Interviewer: How does a small helical protein grip a surface of strands and loops, where nonpolar side chains lie among glycines, serines and exposed backbone? That is the problem on this copper(I)-binding protein from Devosia.

The target is: MLRFSSLLAFPFFILATIDVGAESHAHGEHVASIGELVVLHAWTMPARAGEDAVVFFEVENGGEAVLLRGGESEAAATVDVVGASMAADGTRSYQPVGAYSIPGGTMAFDPGGLGLRLNDLHFDLVEGQEVHLHLLLGSGELEMSVEVQPAGATAHSHAGHSH

Our starting minibinder, 92 residues long, is: EEKKLNLDAIQIEENQNKIHKKLEAYSEESGFNSRTIVAVILNKEVKESEVEEYLDANLKFIAIKFGLSEDKKEKLKKEILDIIKEIKKEEQ

Co-folded model of the target and the binder:
């Protein structure tokens, strides 16, 4: 069972995903893997065509560091790795980070941290929709499905979305 | 190609860790994400002035949240900038 507060309470969502390493064996839903790298629960928020959207997920890397070079998606003109930045007035924006070396162990790509940005969307991303994202890794790719969450409610993610 | 990319991943991780170790004490339960900061400031496509501005903004946040004196904040900034300079020199 996963606990999520709300999308509007990003800290709760992030904390829940970090803490949920419990012994659930529901790895089949929204889980993608290549070698010892496992990516879980990829999600994004709704957005309009022509806007950007940022994709978040959990990572479990059972092996050595893996280079994340960026991504590709049919939903967007380009995909890049970004990191959250807070302006002096408290507004959040995202800065490109280039390639990122994913260390061994677990970490999360979350709204306050790292993400994959889908730039210049070709169409609206609507709640309940799934889009595909290819992570471009050192010498390979990892395809995954990204769930478009409700605008105000990662409540759905904690209320029974276990995967 | 594949061997070169694997060495790059290891080297990049080592560089990330050099700076991450300076910031990891502030990442716990604060909502502050030191891995993200490290990733942004080591991005080769970001101008040095933009790196410094980004680092300043984040260190200001850390100083307020953790009660760092201005002297400690500036010392930490200089240490991180020096590490970045050494990393970029070695990448030449």
């Amino acid at each position: 069972m996963l606990r999520f507060s709300s999308l509007l309470a990003f800290p709760f969502f992030i904390l829940a995903t970090i803490d949920v390493g419990a012994e659930s064996h529901a790895h089949g839903e929204h889980v993608a893997s290549i070698g010892e790298l496992v990516v879980l629960h990829a999600w994004t928020m709704p957005a309009r065509a022509g806007e950007d959207a940022v994709v978040f997920f959990e990572v479990e890397n059972g092996g050595e560091a893996v280079l994340l070079r960026g991504g590709e998606s049919e939903a967007a003109a380009t995909v890049d790795v970004v990191g959250a930045s807070m302006a002096a007035d408290g507004t959040r924006s995202y800065q490109p980070v280039g390639a990122y070396s994913i260390p061994g162990g677990t970490m999360a790509f979350d709204p306050g941290g790292l993400g994959l940005r889908l730039n210049d969307l070709h169409f609206d991303l609507v709640e309940g929709q799934e889009v595909h994202l290819h992570l471009l890794l050192g010498s390979g790719e990892l395809e995954m499905s990204v769930e478009v969450q409700p605008a105000g409610a990662t409540a759905h993610s904690h209320a029974g979305h276990s995967h | 190609e594949e061997k070169k990319l694997n060495l790059d991943a290891i080297q990049i991780e080592e560089n990330q860790n050099k700076i991450h170790k300076k910031l990891e004490a502030y990442s716990e339960e604060s909502g502050f994400n030191s891995r993200t900061i490290v990733a942004v400031i080591l991005n080769k496509e970001v101008k040095e002035s933009e790196v410094e501005e980004y680092l300043d903004a984040n260190l200001k946040f850390i100083a307020i949240k953790f009660g760092l004196s201005e002297d400690k904040k500036e010392k930490l900034k200089k240490e991180i900038l020096d590490i970045i300079k050494e990393i970029k020199k070695e990448e030449q």

Designer: It has to cover the nonpolar patches while finding partners for the polar groups it buries. The structures and outcomes here all come from a model's predictions, with nothing measured at the bench. Each design is compared with the working design, the best up to that point.

Interviewer: Take N to I at position 43, in the loop after the binder's second helix.

Designer: That is predicted to weaken binding greatly. The binder's N43 hydrogen-bonds to the backbone of the target's P96 and rests against V97. With isoleucine, the model cannot place the binder reliably. Isoleucine has no polar group to offer that backbone, which may be the reason. We keep asparagine.

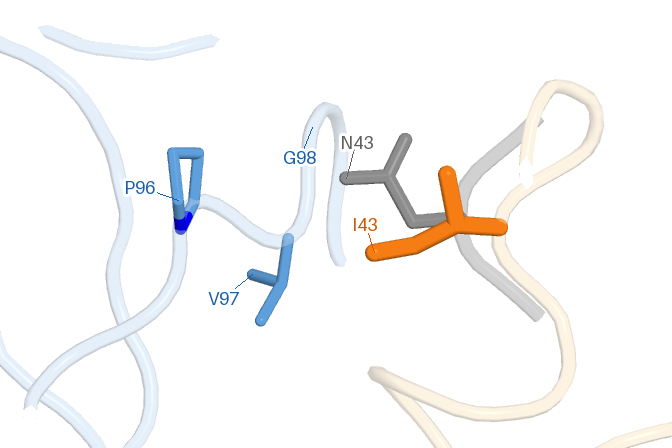
N to I at position 43 near the target's P96, V97 and G98, with the old side chain gray, the new one orange and target residues blue. The close-ups each come from a single predicted structure, whose polar contacts are dashed; the text goes by what most predictions agree on, which may be fewer bonds.

Interviewer: What about T to G at position 36, in the second helix?

Designer: The modelled interface improves greatly. Threonine lies against the target's G83, A84, G113 and L114 and hydrogen-bonds to the L114 backbone, whereas glycine only grazes them. But the binder's F32 now meets the target's M86, and its N33 hydrogen-bonds to D110 and, backbone to backbone, to G112. Removing the side chain probably lets the neighboring loop settle closer. This becomes the working design.

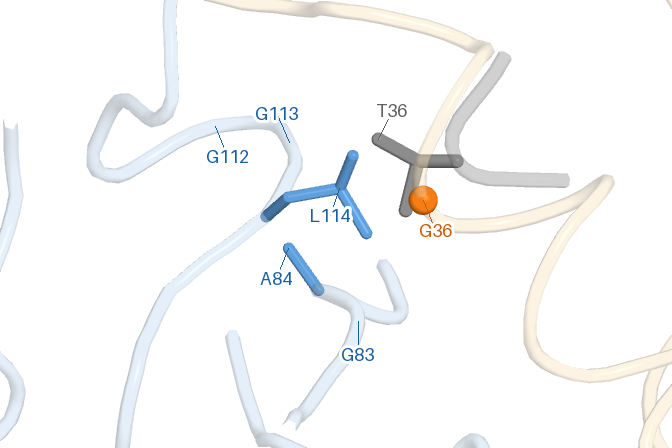
T to G at position 36, with the target's G83, A84, G112, G113 and L114.

Interviewer: Now a group: E to M at position 13, G to L at 31, R to M at 35 and I to T at 64.

Designer: Together they are expected to hurt badly. In the first helix, M13 reaches the target's A65, V66, L67 and S101, while the binder's L5 and A9 lose contacts. M35 cannot make arginine's hydrogen bond to the target's Y100, and positions 31 and 64 lose their faint contacts. New contacts elsewhere apparently don't compensate. No single change can be blamed, and none is kept.

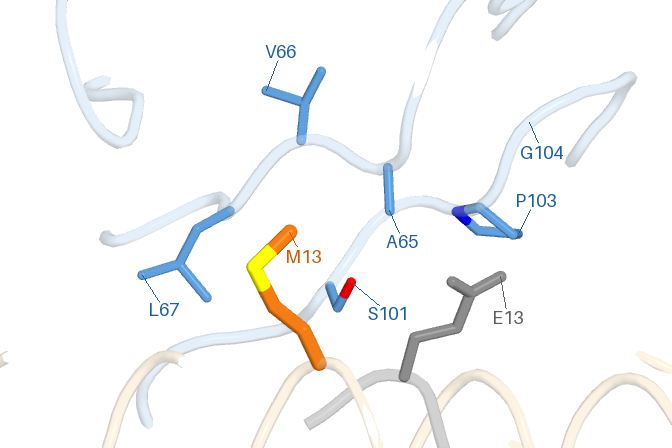
E to M at position 13, with the target's A65, V66, L67, S101 and P103.

Interviewer: And N to D at position 33, in the loop before the second helix?

Designer: Predicted binding is about the same. Aspartate replaces the hydrogen bond to the target's D110 with a nearby like charge, but the backbone bond to G112 and the contact with G113 survive. That suggests the main chain matters more here. Asparagine stays.

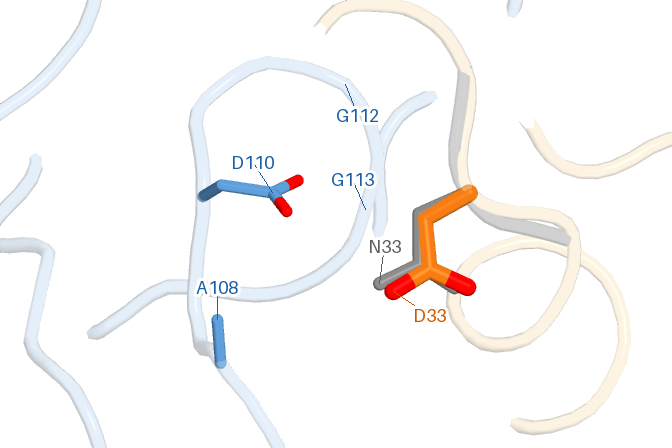
N to D at position 33, with the target's D110, G112 and G113.

Interviewer: How does I to K at position 64, in the third helix, fare?

Designer: The modelled interface holds steady. Either residue merely brushes the target's A88, so a charge probably has room at this edge. The binder's F61 loses contact with the target's A87 and G90 at no evident cost. Lysine isn't adopted.

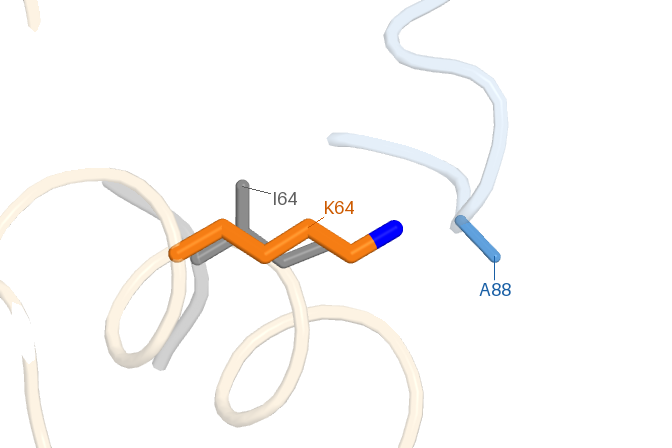
I to K at position 64, with the target's A88.

Interviewer: Suppose we combine L to A at position 5, E to R at 13, A to G at 39 and A to L at 57.

Designer: That design is predicted to bind worse. A5 still touches the target's G138, R13 hydrogen-bonds to the S101 backbone, and L57 reaches A87. However, G39 largely gives up alanine's contact with the target's V97 and Y100, and the binder's V40 leaves V97 too. Uncovering that nonpolar patch could be the cost, though the changes aren't separated. We leave them all behind.

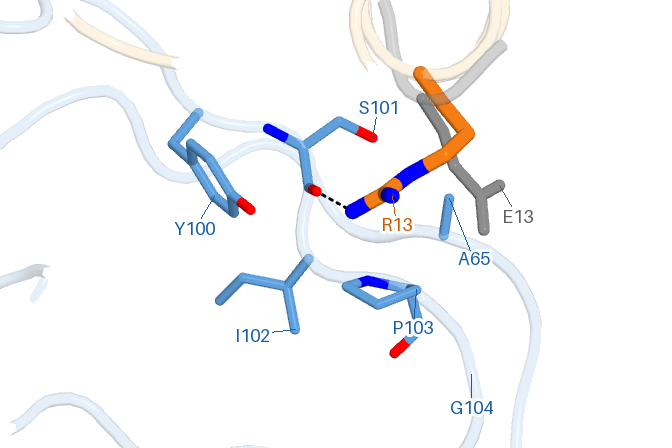
E to R at position 13, with the target's A65, S101 and P103.

Interviewer: What happens with A to P at position 9, in the first helix?

Designer: It is expected neither to help nor to hurt. Proline still meets the target's A65 and L67, though not V66, and the binder's L5 leaves G138. The backbone hydrogen bond to the target's S101 persists, presumably through the carbonyl, since proline has no amide hydrogen. Alanine remains.

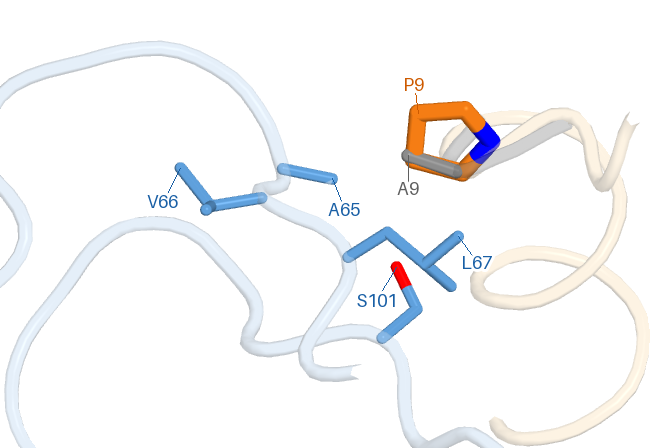
A to P at position 9, with the target's A65, V66, L67 and S101.

Interviewer: Consider D to M at position 8, I to K at 10, I to L at 12 and S to P at 30.

Designer: This set is predicted to strengthen binding. Where aspartate had no lasting contact, M8 lies against the target's L67. L12 covers the target's A99, Y100 and S101, where isoleucine reached only S101. The binder's K10 and loop residue P30 stay clear of the target. Broader nonpolar coverage by the first helix is a plausible explanation, but no change is isolated. All four enter the working design.

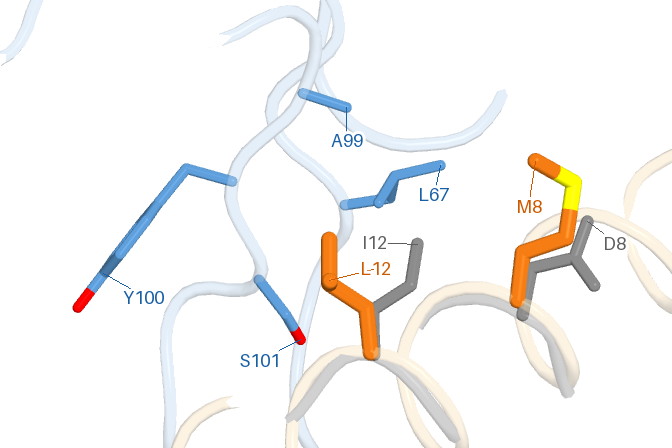
I to L at position 12 and D to M at position 8, with the target's L67, A99, Y100 and S101.

Interviewer: On that background, E to V at position 13?

Designer: There is no real shift in predicted binding. Valine touches the target's A65 and P103 just as glutamate does, so the charge seems dispensable. The binder's V40 loses its V97 contact, and we stay with glutamate.

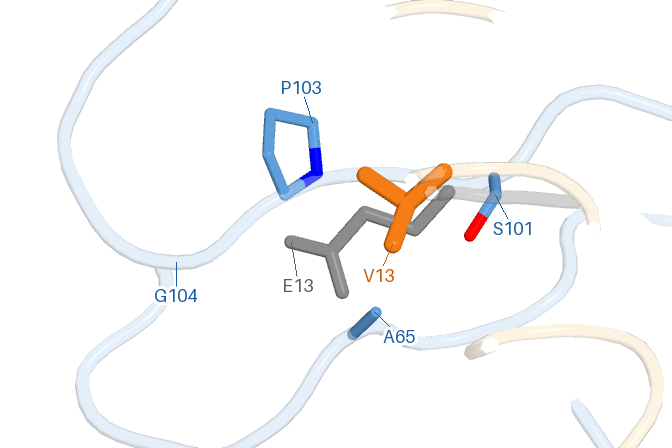
E to V at position 13, with the target's A65, S101 and P103.

Interviewer: What of N to Q at position 58, in the third helix?

Designer: The two designs are predicted to bind about equally. Both amides hydrogen-bond to the target's S85 and the M86 backbone. The longer glutamine also leans on S85, without evident benefit, so asparagine is retained.

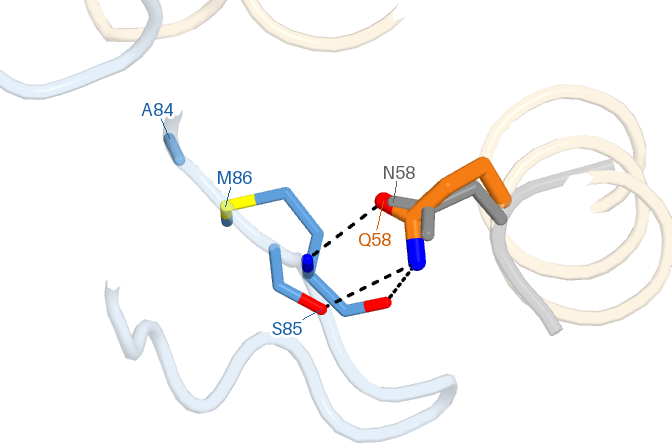
N to Q at position 58, with the target's A84, S85 and M86.

Interviewer: What does N to D at position 33 do in the present working design?

Designer: Again, the modelled interface is about as good as before. Aspartate sits near the target's negative D110, but the G112 backbone bond and G113 contact hold. The binder's R35 loses its hydrogen bond to the target's Y100, as it did with this change earlier. We don't take it forward.

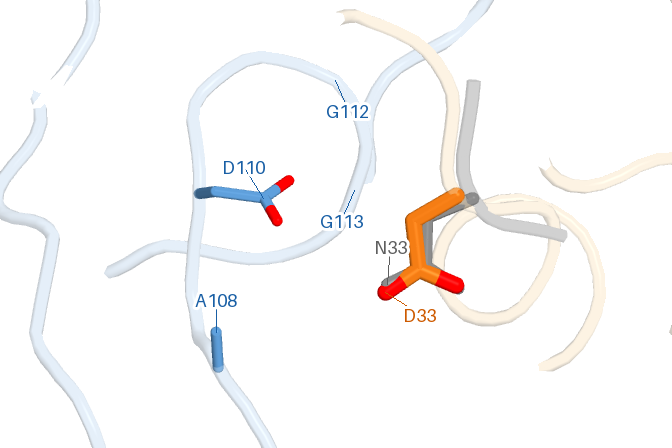
N to D at position 33, with the target's A108, D110, G112 and G113.

Interviewer: And R to P at position 35, at the start of the second helix?

Designer: That leaves predicted binding essentially level. Arginine hydrogen-bonds to the target's Y100 and touches L114, while proline nestles against Y100, M107 and L114. A helix's first turn often accepts proline, and its nonpolar contact may offset what is lost, including the binder's G31 bond to R92 and F32 contact with M86. Arginine stays.

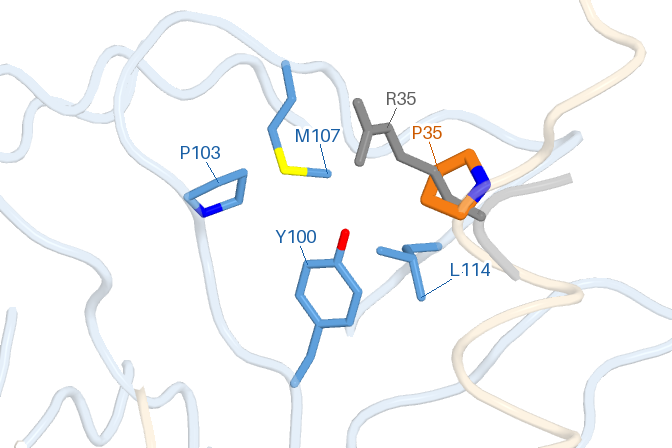
R to P at position 35, with the target's Y100, M107 and L114.

Interviewer: How about A to E at position 57, in the third helix?

Designer: No appreciable effect on binding is predicted. Glutamate reaches the target's A87, where alanine has no regular partner, but touching so small a side chain probably buries little surface. The working design stands.

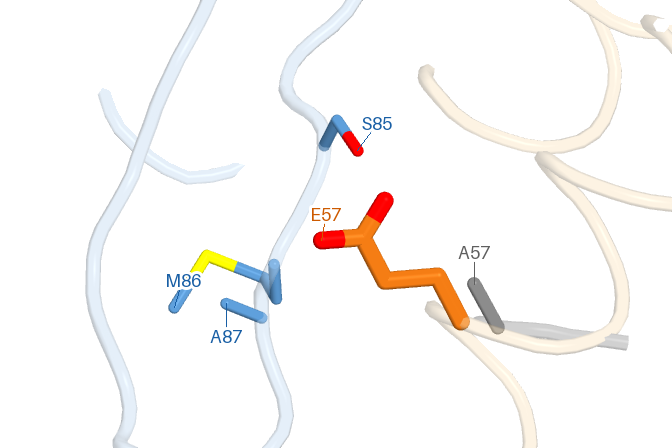
A to E at position 57, with the target's S85, M86 and A87.

Interviewer: Take Q to H at position 16, F to Q at 32, N to E at 43 and Y to R at 54.

Designer: The modelled interface deteriorates sharply. H16 still touches the target's Y100 but loses the hydrogen bond to the S101 backbone. E43 stays by V97 without the bond to P96, and a carboxylate cannot donate one as an amide can. R54 gives up tyrosine's bond to the A84 backbone and its contact with S85 and Q95. Q32 trades M86 for D110. The lost bonds to target backbone are likely culprits, though their shares are unknown. The set is dropped.

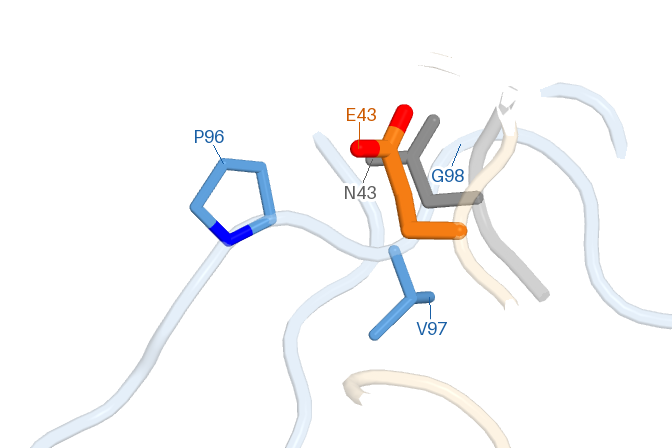
N to E at position 43, with the target's P96, V97 and G98.

Interviewer: What about A to I at positions 9 and 39, N to I at 43 and Y to Q at 54?

Designer: Much weaker binding is predicted, and the binder sits in a different pose. I9 retains only the target's L67, I39 and I43 lose hold of the target, and Q54 just skims S85. Branched side chains may crowd the spaces alanine fits, but isoleucine at 43 is predicted to be very damaging even alone, so that remains a guess. None is carried forward.

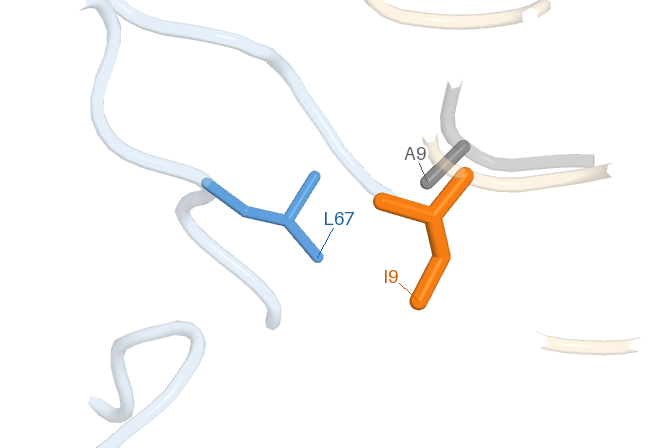
A to I at position 9, with the target's L67 and the old binder laid onto the new pose.

Interviewer: And I to V at position 19, in the first helix?

Designer: The prediction hardly moves. Neither side chain engages the target, and the binder's R35 loses its hydrogen bond to the target's Y100 without apparent penalty. Isoleucine stays.

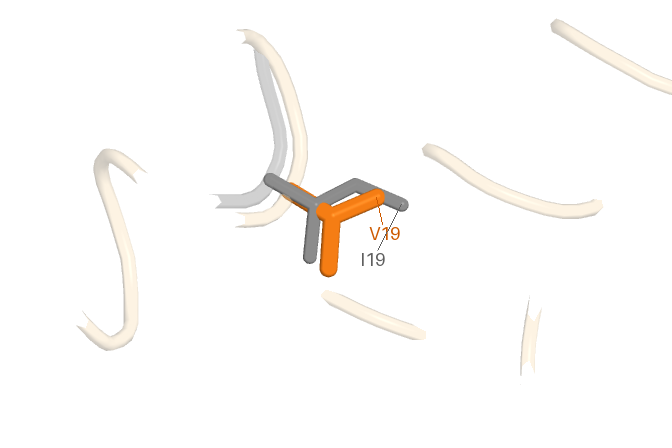
I to V at position 19, with no target residue close enough to be drawn.

Interviewer: What does E to N at position 13 bring?

Designer: It should bind much as before, by the prediction. The shorter asparagine keeps the target's A65 but loses P103, suggesting that contact contributes little. We keep glutamate.

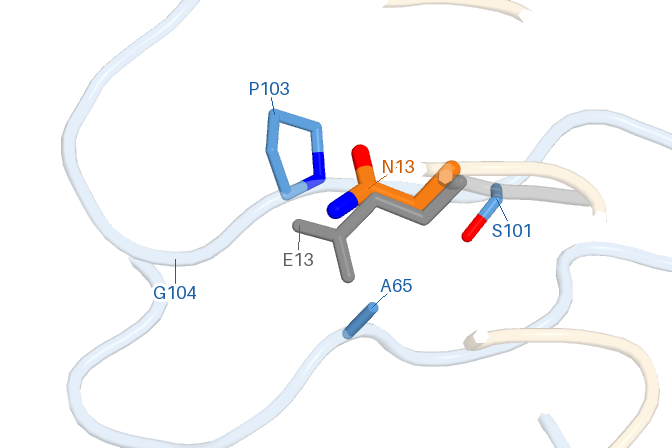
E to N at position 13, with the target's A65, S101 and P103.

Interviewer: Which design is best overall?

Designer: The one with T to G at position 36, D to M at 8, I to K at 10, I to L at 12 and S to P at 30. It is predicted to bind far better than the start, with a confidently modelled interface.

Its sequence is: EEKKLNLMAKQLEENQNKIHKKLEAYSEEPGFNSRGIVAVILNKEVKESEVEEYLDANLKFIAIKFGLSEDKKEKLKKEILDIIKEIKKEEQ

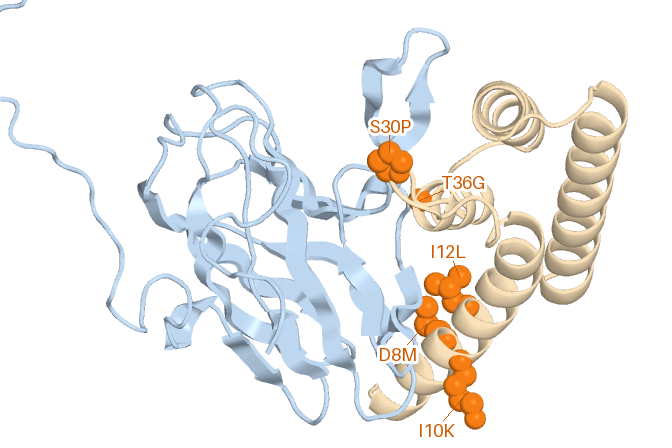
The whole final complex, with the target pale blue, the binder pale orange and side chains that differ from the start as orange spheres.

Interviewer: So what does this target want from a binder?

Designer: The predictions favor close approach and hydrogen bonds to its exposed backbone. The clearest evidence is for glycine at binder position 36, facing the target's G83 and G113, and asparagine at 43, bonding to P96. The binder's Q16, Y54 and N58 also bond to target backbone, and 58 accepts either amide.

From grouped changes, and so less certainly, they favor nonpolar M8 and L12 in the binder, over the target's L67 and A99 to S101, and a compact alanine at 39, against V97 and Y100. Position 9 takes alanine or proline. Single changes at 13, 19, 33, 35, 57 and 64 make little predicted difference, so extra contacts need not help. What the predictions advise against is restoring threonine at 36, giving up the hydrogen-bond donor at 43, or stripping several backbone-binding side chains at once.